How do you grip a surface that is greasy in the middle and positively charged around the edges? That is the problem posed by this site on a putative transcriptional regulator. A tryptophan on one of its helices offers a broad, flat, water-shy face, but lysines surround it, and a nearby loop adds a proline and another lysine. A binder has to cover the greasy part without leaving charges or polar groups stranded. The binder here is a 79-residue helical minibinder, and the target sequence may be only one domain of the full protein. Every structure and every binding effect described below is computed; nothing has been measured.

The target sequence: MKKRASDSTGLGVLMVDVKQAAAMCNIGVSTVWKLVKNGKFPKPIAFTPKCVRWKRSDIVEWVKTLSTNDTSAA

The starting binder, which is the first parent sequence: GPEEEEKRLLDQLLDIMIEHADDNDAKKLKKALKKFKKKVKSKRVKRIIDLLIDFLEEIDDEEPVNEAIGFYYQIMAAQ

Predicted starting complex, target first:
């Protein structure tokens, strides 16, 4: 009798592309790039010229800064 | 000065690329880059545009425009 491993909920992905980053934040891809341009999103890491990714943890931390905006800054 | 103009042109270049990020159509982006290049006087900015066009012609990826934006950031980091 063979037992199949339970499915992973996809939590093994440590690096995400811009589509995945956008989906994690529920925003558009162009919005992610606008935020990067303006210094308001984590900068991506380039593995190669054709492979630009973010660390999943960097995006999680970025979201926390949004929920901790405790200043009256405009 | 020419340094301020180059920064302005590079900012415009990035804006053009971002405008094509949602549809990811490499042909449309290449056309826009070629049109923009005609307006650019800076040899450095023209060379960067050529690198991006060459990248778009060579890349075989589902996300060619978004990979080109990533490449743009690598070019800027190397400057």
């Amino acid at each position: 009798m063979k037992k199949r491993a339970s499915d992973s909920t996809g939590l093994g992905v440590l690096m995400v592309d811009v589509k995945q980053a956008a989906a994690m934040c529920n925003i558009g891809v162009s919005t992610v790039w606008k935020l990067v341009k303006n210094g308001k999103f984590p900068k991506p890491i380039a593995f190669t010229p054709k492979c630009v990714r973010w660390k999943r943890s960097d995006i999680v931390e970025w979201v926390k800064t949004l929920s901790t905006n405790d200043t009256s800054a405009a | 000065g020419p340094e301020e103009e180059e920064k302005r042109l590079l900012d415009q270049l990035l804006d053009i690329m971002i405008e094509h990020a949602d549809d990811n159509d490499a042909k449309k982006l290449k056309k826009a880059l070629k049109k923009f290049k005609k307006k650019v006087k800076s040899k450095r900015v023209k060379r960067i545009i050529d690198l991006l066009i060459d990248f778009l012609e060579e890349i075989d990826d589902e996300e060619p425009v978004n990979e080109a934006i990533g490449f743009y950031y690598q070019i800027m980091a190397a400057q």

On the target, W33 is the central tryptophan, with K34 and K37 on the same helix and S30 at its near end. P49 and K50 lie in a loop, and T48 and V52 in neighbouring strands. On the binder, helix 1 and the loop after it face the target's helix, while helix 4 reaches across W33 towards P49. Each design below changes one or two binder residues in the parent sequence of the moment.

What happens if an acid becomes greasy in one place and a greasy residue becomes acidic in another? This design combines D15M on helix 1 with F55E on helix 3. In the parent sequence, D15 forms a salt bridge with target K37, and F55 lies against target K50. The predicted effect is neutral, so neither replacement is kept. M15 still covers K37, but without the charge pairing, while E55 gains a salt bridge with K50. Elsewhere, binder E67 loses its salt bridge with target R53. The gains and losses of charge pairing may roughly cancel, though the pair can't be separated.

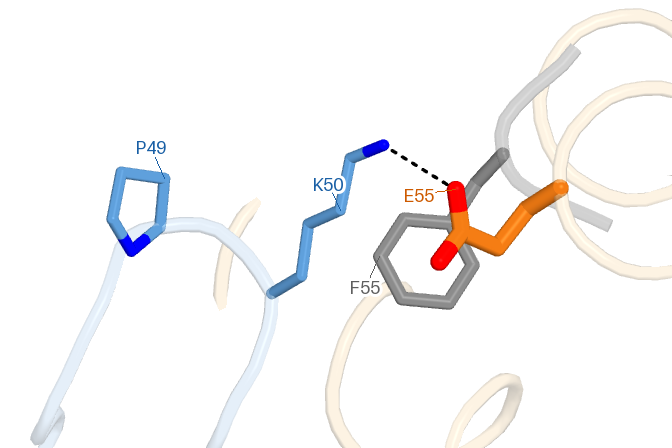
Close-up of F55E beside target residues P49 and K50, with the old side chain in gray, the new one in orange and the target's residues in blue. These views use one predicted model apiece and draw its polar contacts as dashes; the text counts only contacts that most of the models share.

Can the same helix 1 acid become aromatic while helix 4 gains bulk? Here D15Y removes the salt bridge with target K37, and G70L adds a side chain where the glycine only grazes target W33 and V52. This design is expected to reduce affinity greatly, and the parent sequence stands. The modelled complex no longer settles into a trustworthy arrangement, so there are no new contacts to read. Added bulk at a tight spot is one possible cause, but either replacement could be responsible.

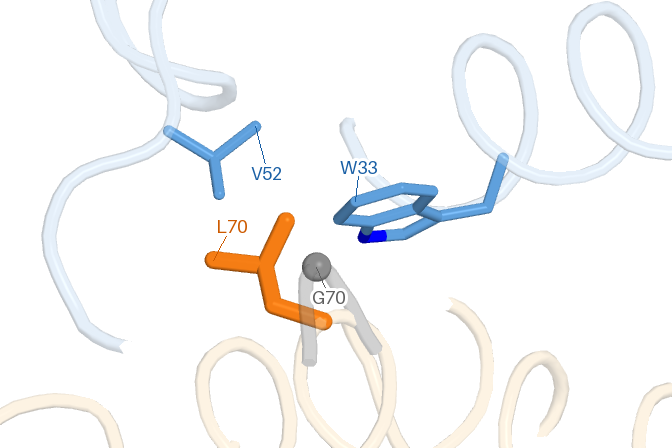
Close-up of G70L, with target residues W33 and V52.

Does the loop after helix 1 need a charge, or only a polar group of the right shape? D22 hydrogen-bonds to target S30, both to its side chain and to its backbone. The replacement is D22N, which removes the charge and keeps the size. Predicted affinity hardly moves, and the aspartate stays. N22 makes the same hydrogen bonds, which suggests that polarity and size matter more here than negative charge.

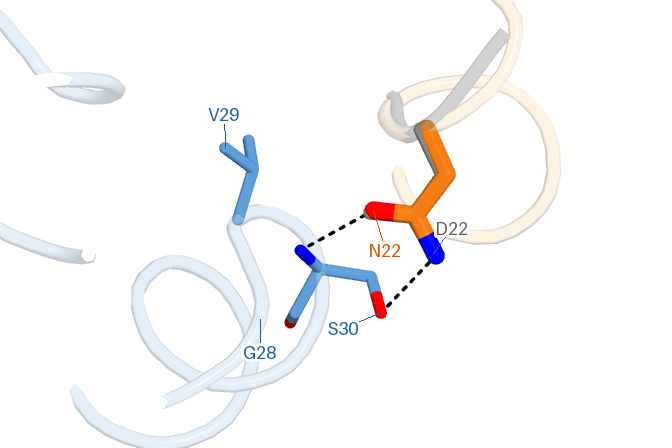
Close-up of D22N, with target residues G28, V29 and S30.

What if the end of helix 4 changes character at two adjacent positions? In the parent sequence, Y73 covers target W33 and V36 and hydrogen-bonds to the backbone of K37. Its neighbour Q74 lies against A46 and P49 and hydrogen-bonds to the backbone of T48 and P49. This design makes Y73D and Q74M together. The predicted effect is strongly negative, and both are dropped. The model gives no dependable placement for either new side chain. A small charged group facing a tryptophan is a plausible problem, but the two replacements were made as a pair and can't be judged separately.

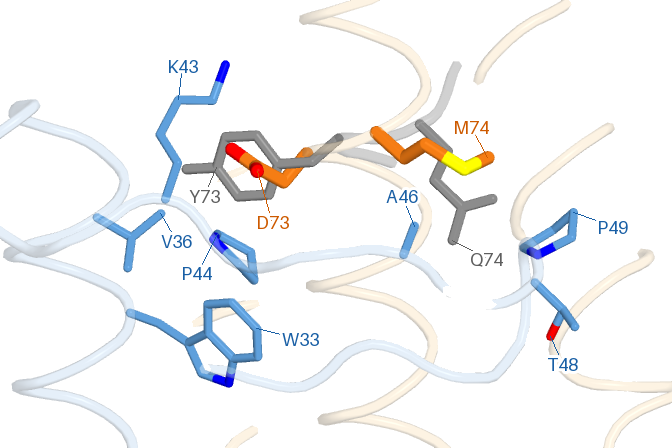
Close-up of Y73D and Q74M, with target residues including W33, V36, T48 and P49.

Would a long, flexible, positively charged side chain do better at position 73? Y73K, made alone, swaps the aromatic ring that covers W33 and V36 for a lysine. A large loss of affinity is predicted, so the tyrosine remains. Again the modelled interface is too uncertain to yield contacts. The likely reason is charge: lysine is a poor partner for a greasy patch and is unwelcome near the target's own K37.

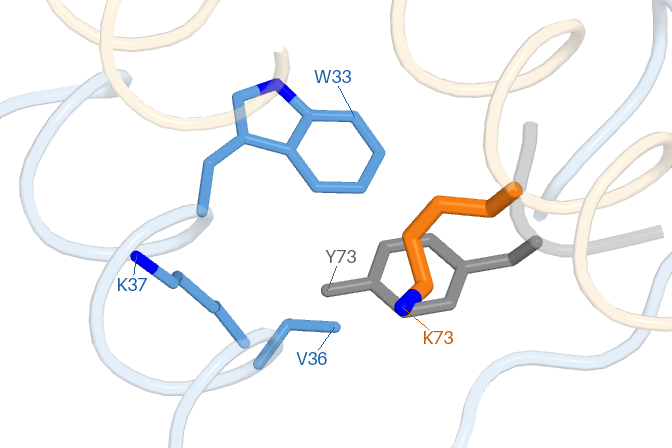
Close-up of Y73K, with target residues W33, V36 and K37.

How much do the polar contacts at the two ends of this stretch of the binder matter? D11P, near the start of helix 1, replaces an aspartate that forms a salt bridge with target K37. D22S, in the loop that follows, shortens the side chain that hydrogen-bonds to S30. Together they are expected to reduce affinity, and the parent sequence is unchanged. P11 now only skims K37, and S22 makes no more than slight contact with S30. Losing a charge pair and hydrogen bonds at once fits the result, though the share owed to each is unknown.

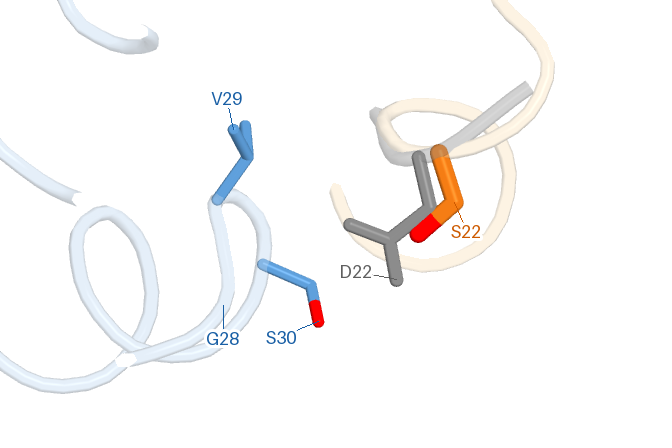
Close-up of D22S, with target residues G28, V29 and S30.

Is a polar side chain the best choice at the end of helix 4? Q74 touches A46 and P49 on the target and hydrogen-bonds to the backbone of T48 and P49. Q74V gives up that hydrogen bonding for a compact, greasy side chain. The replacement is expected to enhance affinity, and V74 joins the parent sequence. Its one listed contact is with P49. Fewer contacts alongside a better prediction suggests that burying a small nonpolar group here costs less than burying a polar one.

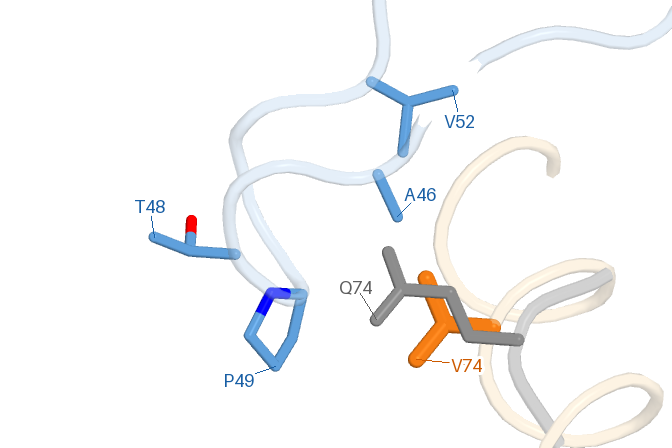
Close-up of Q74V, with target residues A46, T48, P49 and V52.

Can helix 4 trade an acid for a histidine and a tyrosine for a leucine? In the new parent sequence, E67 makes only marginal contact with target K50, while Y73 covers W33 and V36. The design carries E67H and Y73L. The predicted effect is positive, and both replacements are carried forward. H67 now lies against K50, and L73 keeps its hold on W33 but not on V36. Around them, binder D61 forms a salt bridge with K50, I59 also covers K50, and F55 shifts from K50 to P49. The improved contacts around K50 may help, but the benefit belongs to the pair.

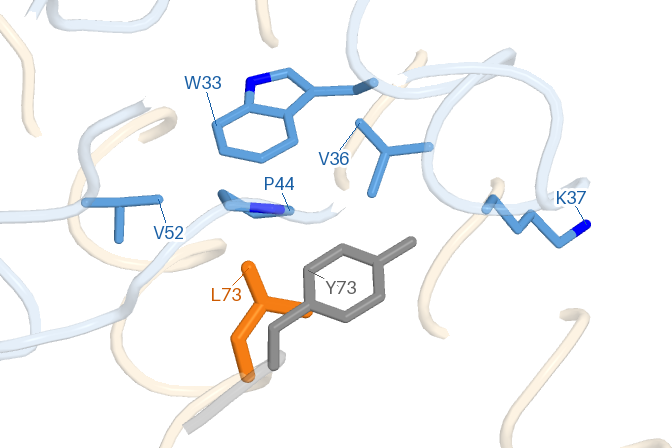
Close-up of Y73L, with target residues including W33, V36, K37 and V52.

If an acid pairs with K50, does a longer acid pair with it just as well? D61 sits in the loop before helix 4 and forms a salt bridge with that target lysine. D61E keeps the charge and adds length. It is predicted to weaken binding, so D61 stays. E61 finds no lasting contact with the target, H67 loses K50, V74 loses T48, and F55 moves from P49 back to K50. The extra length probably places the charge less well.

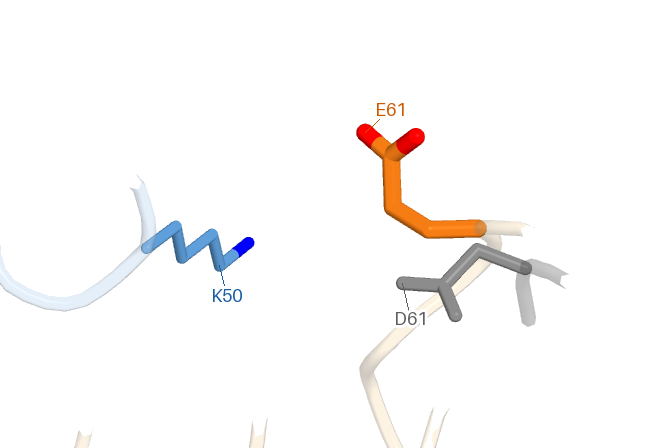
Close-up of D61E, with target residue K50.

Could threonine stand in for the aspartate at position 22? In the current parent sequence, D22 hydrogen-bonds to S30 and to the backbone of V29 and S30, and it also lies against S30. D22T keeps a polar group but changes the shape and removes the charge. Affinity is expected to fall sharply, and the aspartate is retained. T22 holds on to a hydrogen bond with S30 but not those to the backbone, and V74 loses its contact with T48. Threonine probably can't reach all the partners that aspartate does.

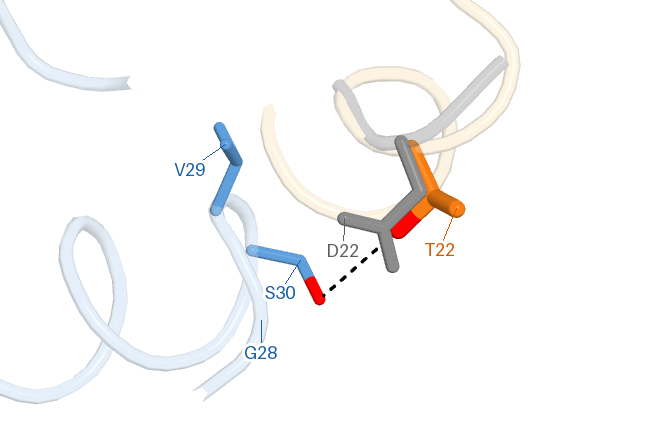
Close-up of D22T, with target residues G28, V29 and S30.

What about a bulkier polar group at that loop position, with a smaller one on helix 4? D22H replaces the same hydrogen-bonding aspartate, and N66S shortens an asparagine that covers target V18 and hydrogen-bonds to W33. The predicted effect is severely negative, and neither replacement is adopted. The modelled pose is too unsure to show what the new side chains do. Both sites make polar contacts in the parent sequence, so disturbing either could hurt, and this design doesn't say which matters more.

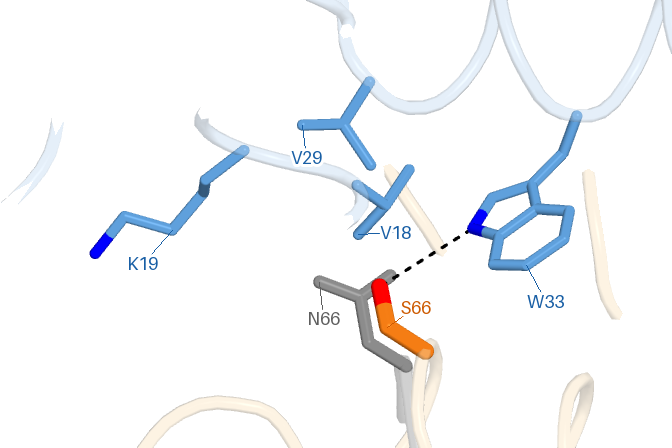
Close-up of N66S, with target residues V18, K19, V29 and W33.

Position 18 on helix 1 sits at the heart of the interface, where isoleucine touches S30, W33, K34 and K37. Would an aromatic ring cover more of that surface? I18Y tests the idea. The replacement is expected to reduce affinity by a wide margin, and I18 remains. Y18 still touches W33, K34 and K37 but loses S30, while L73 picks up V52. With so many contacts surviving, the likely trouble is bulk: a large ring may not fit a space shaped around isoleucine.

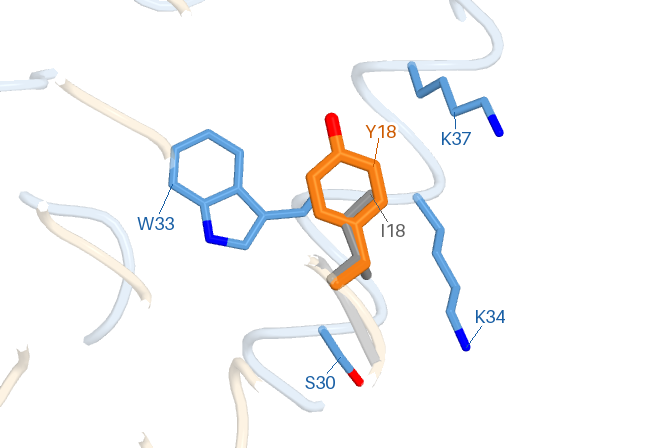
Close-up of I18Y, with target residues S30, W33, K34 and K37.

Then does a smaller side chain suit the same spot? I18V removes a single carbon from the residue that spans S30, W33, K34 and K37. Binding is predicted to weaken, though less drastically than with tyrosine, and the parent sequence holds. V18 keeps W33 and K34 but no longer reaches S30 or K37. L73 gains V52, and binder E63 is no longer crowded against the like-charged target D17, yet neither change makes up the difference. Lost greasy coverage is the simplest explanation.

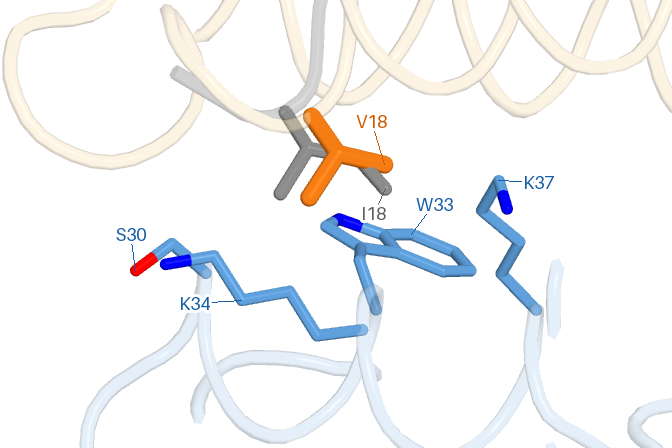
Close-up of I18V, with target residues S30, W33, K34 and K37.

What if the size stays the same and only the branching changes? I18L puts an equally greasy side chain in place of the isoleucine and its four target contacts. The design is expected to lose a great deal of affinity, so isoleucine keeps its place. No reliable arrangement emerges from the model, and the contacts therefore can't explain the drop. Since size and greasiness are matched, side-chain shape is the natural suspect.

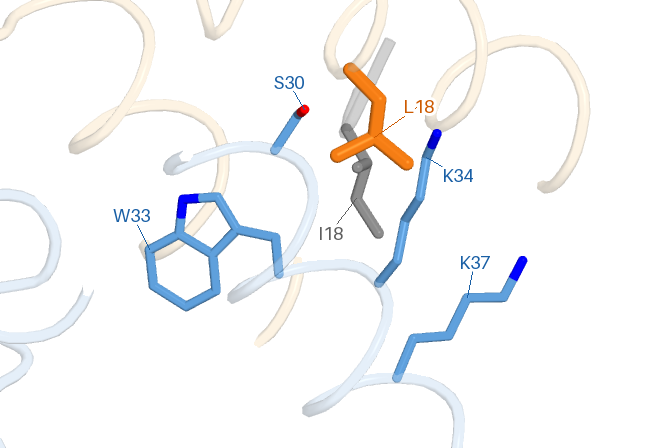
Close-up of I18L, with target residues S30, W33, K34 and K37.

Would two extra aromatic rings grip the tryptophan more firmly? L14F, on helix 1, replaces a leucine that touches target K37. L73F, on helix 4, replaces one that covers W33. Predicted affinity drops steeply, and both leucines stay. The new rings do touch more: F14 meets W33, K34 and K37, and F73 meets W33, V36 and K37. Meanwhile D15 loses its salt bridge with K37, I18 loses K37, and D22 loses a hydrogen bond to the backbone of S30. The added bulk may push neighbours out of place, though the pair leaves open which ring is to blame.

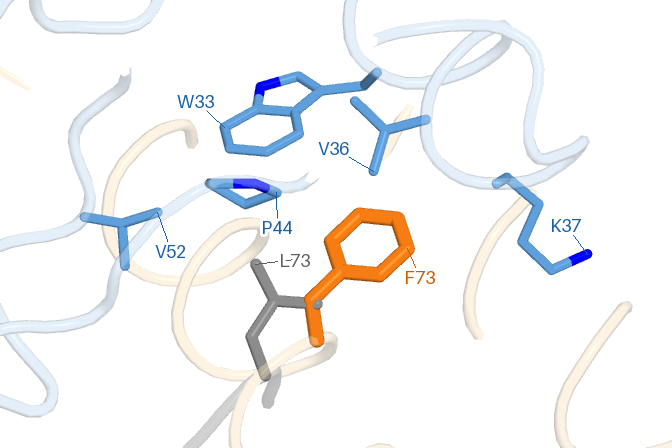
Close-up of L73F, with target residues including W33, V36, K37 and V52.

Is N66 better as a greasy residue? On helix 4 it covers target V18 and hydrogen-bonds to W33, and N66M exchanges that polar group for a long nonpolar one. The predicted effect is negative, and the asparagine survives. M66 still covers V18 but can't replace the hydrogen bond. E63 also loses its packing on K19, and D22 its packing on S30, while L73 gains V52. The missing hydrogen bond is a reasonable explanation.

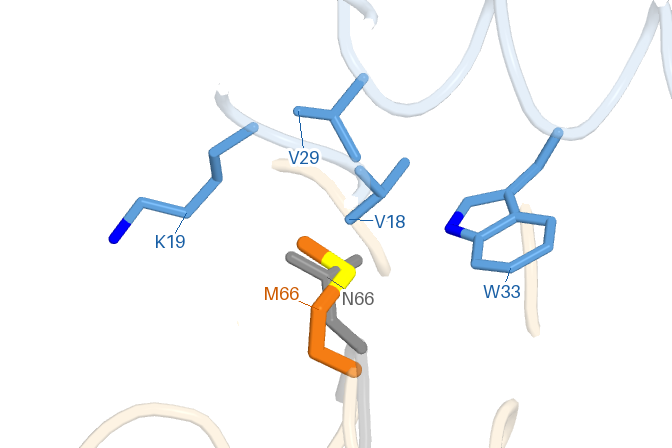
Close-up of N66M, with target residues V18, K19, V29 and W33.

How sensitive is the other isoleucine that faces the tryptophan? I69, on helix 4, lies against W33, and I69V trims it slightly. This small replacement is expected to reduce affinity greatly, so I69 is kept. V69 still touches W33, but V74 loses both T48 and P49. The shorter side chain may fill the space less completely and loosen the end of the helix.

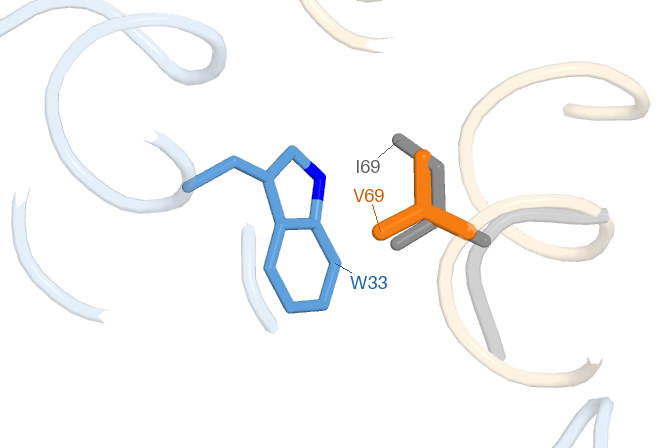
Close-up of I69V, with target residue W33.

Does the leucine at 73 earn its place, or would bare backbone do? L73G strips away the side chain that covers W33. A large fall in affinity is predicted, and L73 stays. G73 has no stable contact with the target, and V74 loses T48 as well. The loss of greasy cover over the tryptophan is the likely cause, perhaps together with glycine's tendency to loosen a helix.

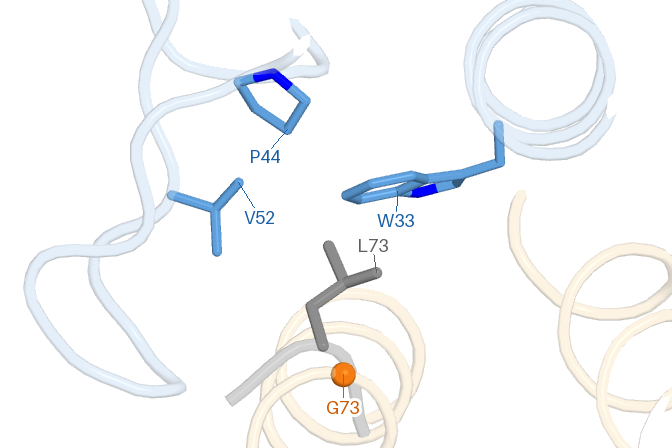
Close-up of L73G, with target residues W33, P44 and V52.

Does the proline in the target's loop need an aromatic partner? F71, on helix 4, lies against P49, and F71L offers a smaller, more flexible greasy side chain instead. The replacement is expected to enhance affinity, and L71 enters the parent sequence. L71 touches the same proline, so the contacts alone don't explain the gain. A less bulky side chain may simply fit better.

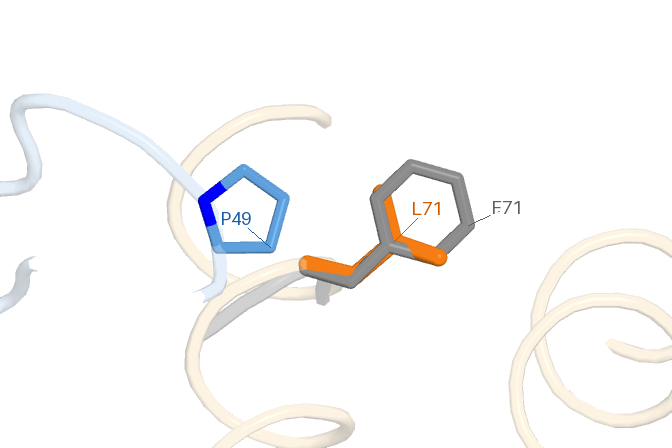
Close-up of F71L, with target residue P49.

That last parent sequence is the best of the series, and its predicted affinity is far better than that of the starting binder. It carries four replacements, all on helix 4: E67H, F71L, Y73L and Q74V.

The final binder: GPEEEEKRLLDQLLDIMIEHADDNDAKKLKKALKKFKKKVKSKRVKRIIDLLIDFLEEIDDEEPVNHAIGLYLVIMAAQ

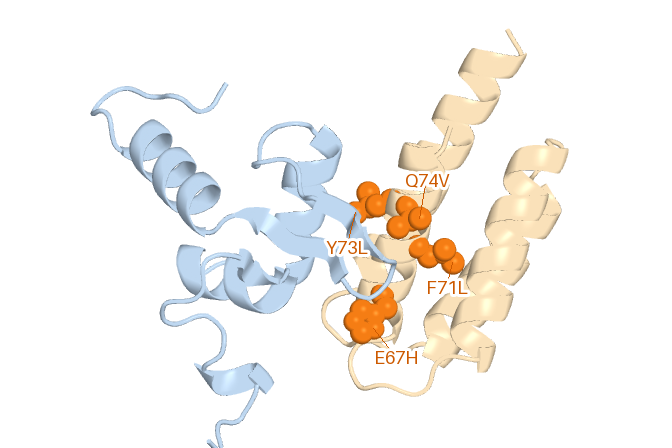
The whole final complex, with the target in pale blue, the binder in pale orange and the side chains that differ from the start shown as orange spheres.

What, then, does this target want from a binder? Above all, the predictions favor closely fitted greasy side chains over W33. Position 18 calls for isoleucine: valine is predicted to be worse, and leucine and tyrosine much worse. Position 69 also favors isoleucine over valine. At 73, leucine serves well, while glycine and lysine are strongly disfavored; aspartate and phenylalanine also fare badly there, but only in paired designs. Towards P49, the predictions prefer leucine to phenylalanine at 71 and valine to glutamine at 74. More bulk, or even more contact, isn't reliably better.

Around that core, polar groups need the right shape as well as the right chemistry. Position 22 wants aspartate, or possibly asparagine, which matched it in the starting binder; threonine falls well short. N66 is worth keeping for its hydrogen bond to W33. The lysines invite acids, but reach matters: D61 pairs with K50, while glutamate there does not. D11 and D15 pair with K37, and E63 with K19, although no design tests any of these three alone. Histidine at 67 touches K50 in the final binder, but its own contribution is unresolved because it arrived together with L73. The things to avoid are a positive charge or a missing side chain over W33, oversized rings at position 18, and any swap that keeps the chemistry but ignores the fit.